The target was an archaeal 3-dehydroquinate dehydratase.

Target sequence: MKYNICVPIPVKSLKISENAPIIKKVLYTNPNLIELRFDYINDVQNITKDFISSLLNRIQPKVPVISTFRDSSEGGQIKIDKNERFQILKVLIEAKPKYLDIELNTEKDVLSEVIRLASLYKVKLIYSYHDFEKTPSYIEASNLIEKFLKKLNNEMLIDLKIVESGIYKLIFTANSFEDNLLPLQLCKTKPYKKQRFISFCMGDIGLFSRITCIFSGSFLTYGYFEEKTALGQIHIKEIRRILKLMNFNV

Starting nanobody (numbered sequentially): EVQLVESGGGVVQPGGSLRLSCAASGFAVRENDLYWYRQAAGIERELIASISFTGLKLYVKSVKGRFTISRDNSENTMYLQMNSLRAEDTGLYYCAKQRDLGLFVNVEDLDEYFYWGQGTLVTVSS

Computed backbone of the complex, before any changes:
Amino acid sequence: MKYNICVPIPVKSLKISENAPIIKKVLYTNPNLIELRFDYINDVQNITKDFISSLLNRIQPKVPVISTFRDSSEGGQIKIDKNERFQILKVLIEAKPKYLDIELNTEKDVLSEVIRLASLYKVKLIYSYHDFEKTPSYIEASNLIEKFLKKLNNEMLIDLKIVESGIYKLIFTANSFEDNLLPLQLCKTKPYKKQRFISFCMGDIGLFSRITCIFSGSFLTYGYFEEKTALGQIHIKEIRRILKLMNFNV
Amino acid sequence: EVQLVESGGGVVQPGGSLRLSCAASGFAVRENDLYWYRQAAGIERELIASISFTGLKLYVKSVKGRFTISRDNSENTMYLQMNSLRAEDTGLYYCAKQRDLGLFVNVEDLDEYFYWGQGTLVTVSS
């Protein structure tokens, strides 16, 4: 069974020299992907293509990168206006990461431009959603996805083929153990042949789905190295130890 | 046993119309997401339209405004009304439904996530 473990790295400095040590340490853990969280930078006005490209050049020869500027409404570290957010997303795309994370609830005009630029620069999109309070029912989660698909295809006139190739990251919070089952159901759902999901629950109760989502077809799960970026993350070494105990090749 | 049987294909002139049917058995069309795919010669099957269990209809750009997906729950049948047909619409048309796999069953071939019909041929000739 093939699975991906992604290690998130909070990027806190605009200096390559301050980021290089943690990048090197994380690469030594042999992750399948690295996520760079750029919303940990306070001086957003000075995020440049040259800076982003320099970070990517240290990583992408070895491991694919997800570039993320997490919106403050979904757990991001800094609040910025719509125009500033778009300028940052544009810079991230132009540096050609393998993937860009963009929230489902992003405004239509920004989302339209992000989709266009990602296609131009051959960057794959991960459409993300976070519920920090609860896990929905399957019907409620299905309605969330359908509302977004209607937004893309019917309102924004985005070709369904582009929708088919998207990765849909739906992250919830478990308040009971049974909540873990919903994201597993989503991960095995393939309404379109090439569509992929990432789904699990945050929080201590959500650990079951955070680990087992990859068995249900999740594109990845997360393990931290030095610093957690979300509630309920466990260390990459612990994920591998659990998978080894379950007799999977790690 | 889940089965999907397509019918209604044929030869038609450009600008003409055809109505495809997908007769379903072993499940209720009302309760399931359903899909139309087409395959031109030498090309991978491509999604062209879908209808969700809630009734949401989605289309690829090349057929939007010309094709209409629908279903009839009393006949347990999905339809594709194809109008203003073009030469590039020529191909083998399939309907599809996702398989109901267990939570931890992981199939490596994505085509194994779906039940497929055998296809119905549409030829648009000038």

All structures and binding outcomes described here were predicted by computation, and none was measured experimentally.

The first mutant of the starting nanobody, the initial reference, was L58W+L103E+F114E. L58 had packed against target L149, N153 and L160, L103 against L184, Q185 and K188, and F114 against Y192 and K193. The mutant greatly underperformed in silico. No reliable complex emerged, possibly because two hydrophobic contacts became charged or because tryptophan was too bulky.

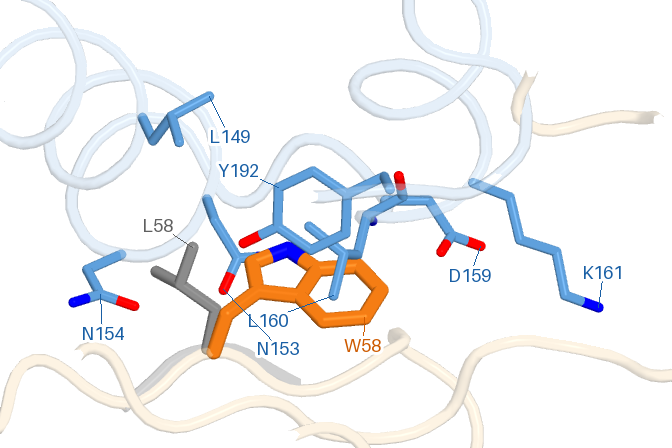
L58W overlaid near target L149, N153 and L160, with the old side chain gray, the new orange and target residues blue. Dashes in these pictures mark polar contacts in a single prediction; some don't hold up in repeat predictions, and the text doesn't count them.

In Y59Q+N106I+Y113K, Y59 had hydrogen-bonded through its backbone to target N153, while N106 and Y113 had touched target M1 and K190, respectively. Predicted binding was far weaker. The binding mode was uncertain, but lysine at 113 might have repelled K190.

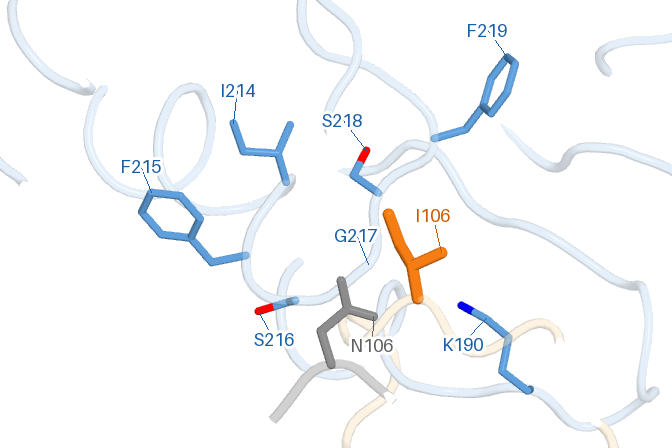
N106I overlaid near target F215, S216 and G217.

Y35I+Q98E replaced a tyrosine contacting target P191 and Y192 and a glutamine hydrogen-bonded to the target backbone at K188 and K190. It outperformed the reference in silico and replaced it. In a shifted pose, I35 packed against Y192, while E98 hydrogen-bonded to Y192 and formed a salt bridge with K190. Binder D33 also paired with K190 and no longer lay near the target's acidic E146. Better charge matching plausibly helped, although neither mutation was tested alone.

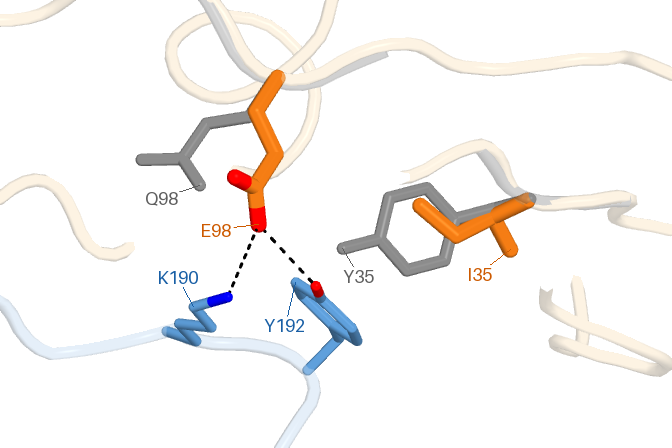
Y35I+Q98E with target K190 and Y192.

In F53I+N106L, F53 had rested on target Y138, I139 and S142, and N106 had hydrogen-bonded to target T189 and S216. Predicted binding was essentially unchanged. I53 retained only Y138, and L106 lay against target S216 and G217, suggesting that neither original side chain was essential.

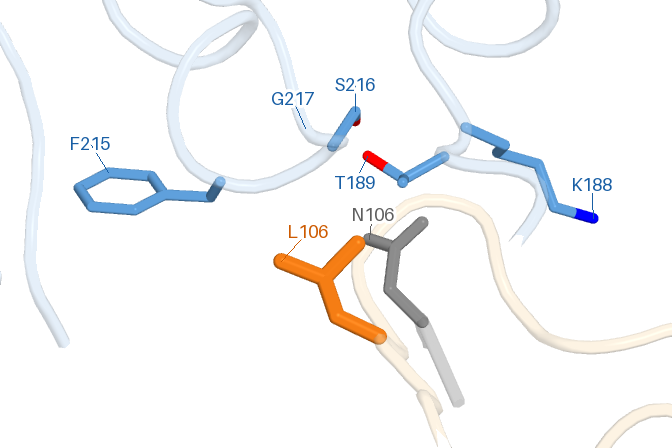
N106L with target T189, S216 and G217.

F53M+F114R changed F53 again, along with the phenylalanine resting on target Y192. This mutant was predicted to bind far more weakly and could not be placed reliably. Because position 53 had tolerated isoleucine, arginine at 114, near the target's lysine-rich loop, was the likelier cause.

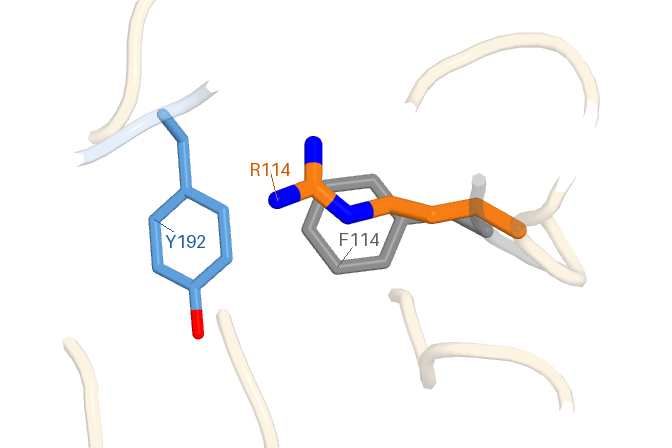
F114R overlaid near target Y192.

S52N+V105E altered a serine hydrogen-bonded to target E146 and a valine that grazed target K188. It performed about as well as the reference in silico. N52 preserved the hydrogen bond and E105 made no lasting contact, probably explaining the tolerance.

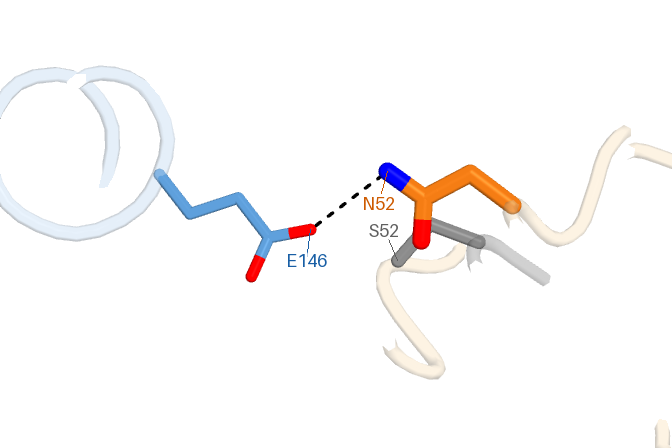
S52N with target E146.

S52T+T54S+F114Y exchanged both residues hydrogen-bonded to target E146 and added a hydroxyl to the ring on target Y192. Predicted binding stayed about the same. The pose shifted, both E146 bonds persisted, and Y114 hydrogen-bonded to the target backbone from K190 to Y192. Any benefit may have been offset as binder D33 returned near E146 and E98 lost its salt bridge.

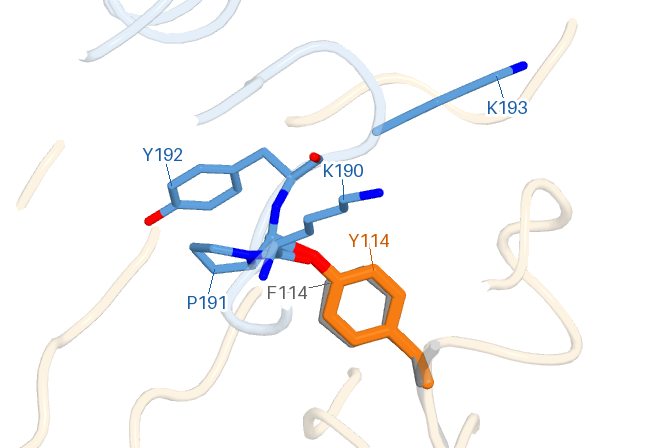
F114Y with target K190, P191 and Y192.

In L103K+N106Q+L110I, L103 had packed against target L184 and Q185, N106 had bonded to target T189 and S216, and L110 had touched target P191. The mutant underperformed by a wide margin in silico, with no dependable pose. Placing a charge against L184 was a plausible cause, though the milder mutations could have contributed.

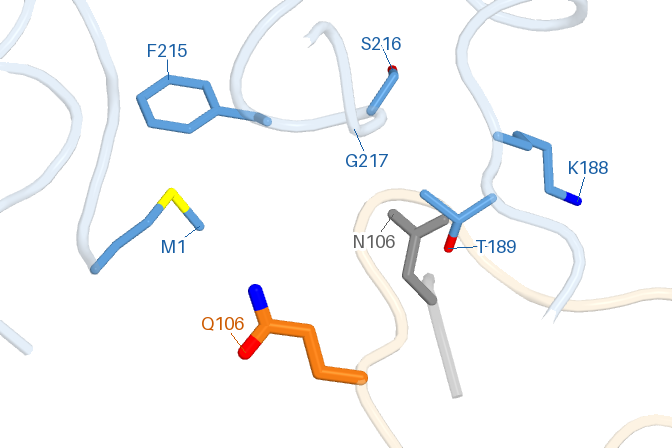
N106Q overlaid near target T189 and S216.

D33N+S52T+T54S neutralized the aspartate paired with target K190 and repeated the two exchanges at target E146. It was predicted to bind far more tightly and became the reference. T52 and S54 both hydrogen-bonded to E146, with T52 also packing against it, while N33 had no stable partner. The pose shifted: binder Y37 engaged target K193 and binder E44 paired with target K194, although the K190 salt bridges were lost. The same exchanges had been neutral alongside F114Y, which pointed to D33N without isolating it. Removing a charge that could repel E146 may have let the nanobody settle more favorably.

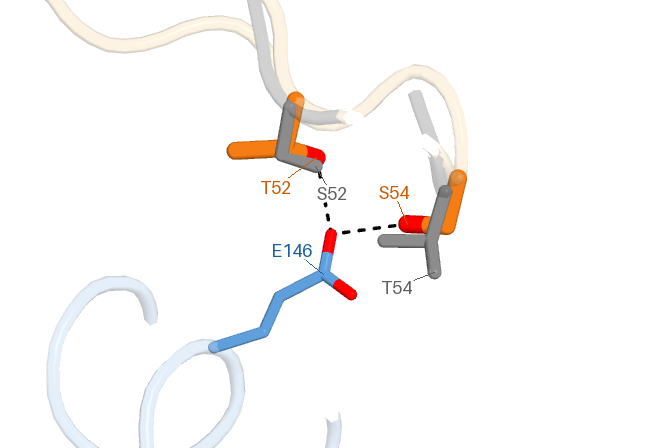
S52T+T54S with target E146.

In S50K+D111E+Y113V, S50 had hydrogen-bonded to target Y192, D111 had paired with target K193, and Y113 had lain against target K190. Much weaker binding was predicted. In an altered pose, K50 formed a salt bridge with target E164 but approached the target's positive R196. E111 lost steady contact, V113 touched target P191, and binder I35 and Y37 lost their contacts with Y192 and K193. The new pairing apparently could not compensate for disrupting this loop's contacts.

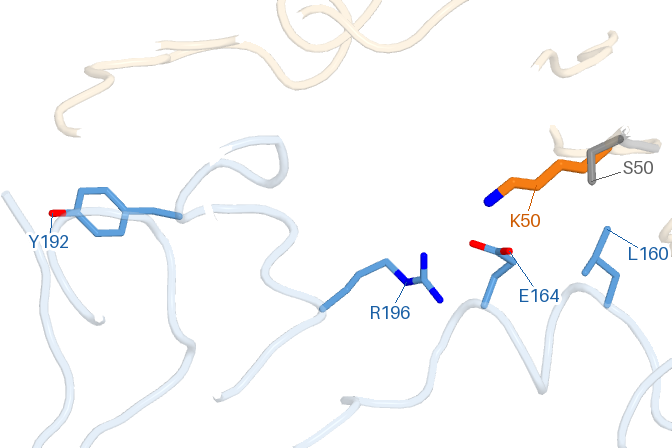
S50K with target E164, Y192 and R196.

L56E+G102E replaced a leucine lying against target E146 and K150 and a glycine in marginal contact with target K188. In silico, it greatly underperformed the reference. No well-defined complex was obtained; repulsion between E56 and E146, or lost glycine flexibility in CDR3, could have been responsible.

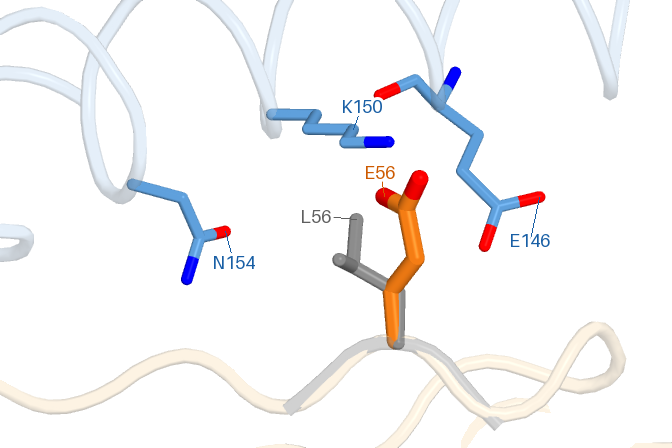
L56E overlaid near target E146 and K150.

In E31D+I35Y+N106Y, E31 had lacked a steady partner, I35 had touched target Y192, and N106 had bonded to the backbone of target F215. The mutant was predicted to bind much more weakly. D31 remained unengaged, Y35 packed against target P191, and Y106 reached target K190, Q195 and G217. However, binder Y37 and E44 lost their hold on target K193 and K194, suggesting that the larger rings made contacts at the framework's expense.

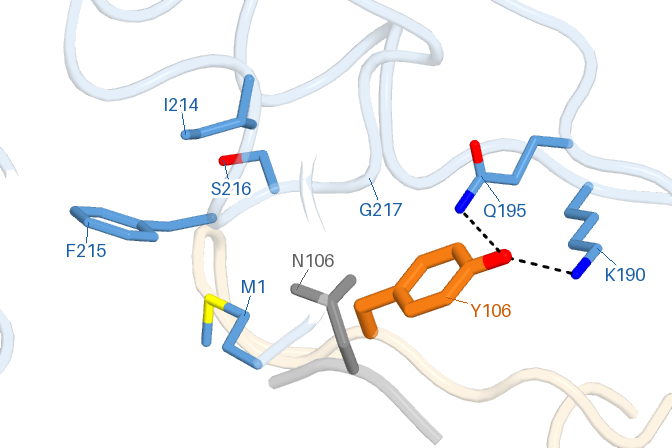
N106Y with target K190, Q195 and G217.

L56I+L103Y+F114G changed three packing residues: L56 on target E146 and K150, L103 on L184 and Q185, and F114 on K190, Y192 and K193. It underperformed heavily in silico, and its placement was unresolved. Removing the ring at 114 or crowding the site at 103 might account for this.

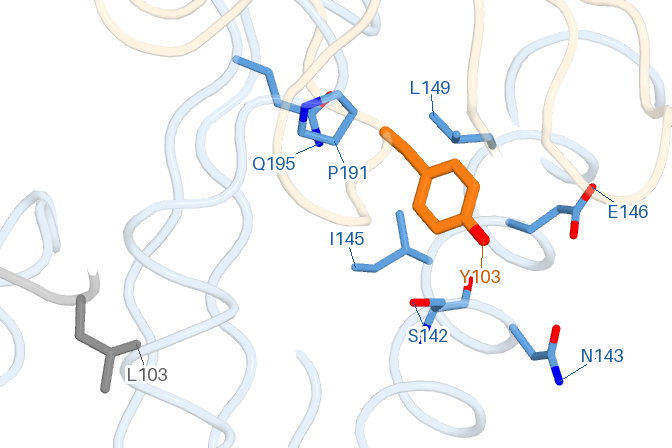
L103Y overlaid near target S142, I145 and E146.

I35V+E98S shortened the side chains that had touched target Y192 and target T189 and K190, respectively. Predicted binding weakened sharply. Neither new residue held a contact, and the pose moved, carrying binder L103 to target S142 and I145. The shorter side chains were probably unable to anchor the target loop.

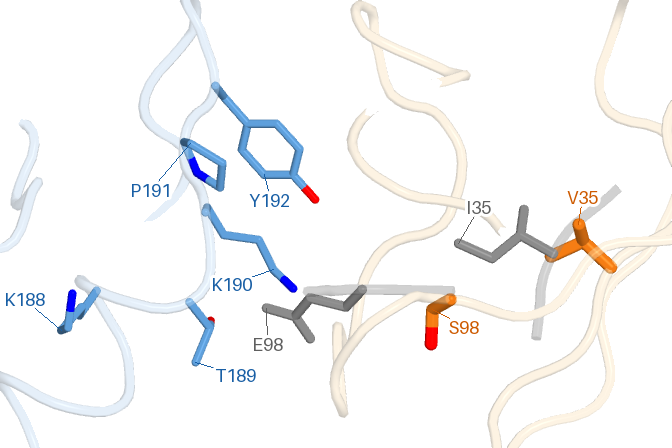
I35V+E98S with target T189, K190 and Y192.

The best design overall carried D33N+Y35I+S52T+T54S+Q98E and was predicted to bind far more tightly than the starting nanobody, with a confidently modelled interface.

Final sequence: EVQLVESGGGVVQPGGSLRLSCAASGFAVRENNLIWYRQAAGIERELIASITFSGLKLYVKSVKGRFTISRDNSENTMYLQMNSLRAEDTGLYYCAKERDLGLFVNVEDLDEYFYWGQGTLVTVSS

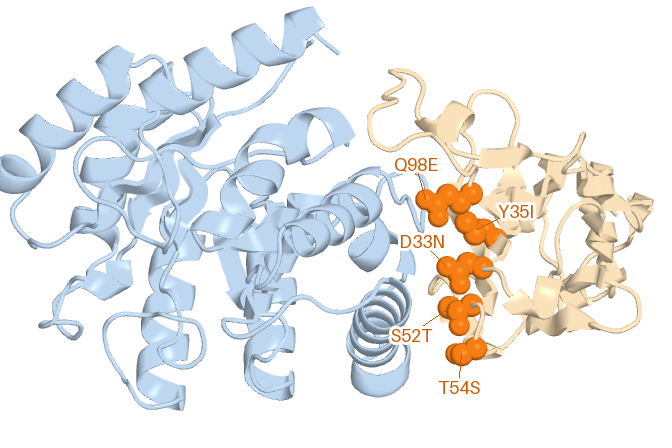
The final complex, with the target pale blue, the binder pale orange and mutated side chains as orange spheres.

The predictions favored a binder that held three target regions. At the K190–K194 loop, they favored isoleucine at 35 together with glutamate at 98, a small polar residue at 50, aromatic rings at 37, 113 and 114, and acids at 44 and 111. Along the surface from target E146 to E164, they favored hydrogen-bond donors at 52 and 54, a neutral residue at 33, an acid at 46, and aliphatic side chains at 47, 56, 58 and 60. Around target L184 and F215, they favored the hydrophobic binder residues L103 and F104.

Binder positions 53 and 105 tolerated change, as did 106 to leucine and 114 to tyrosine. Combinations were disfavored when they put charges at 50, 56, 103 or 114, removed the rings at 113 or 114, or shortened 35 and 98 further. Because every mutant combined several mutations, these preferences for individual positions remained inferences.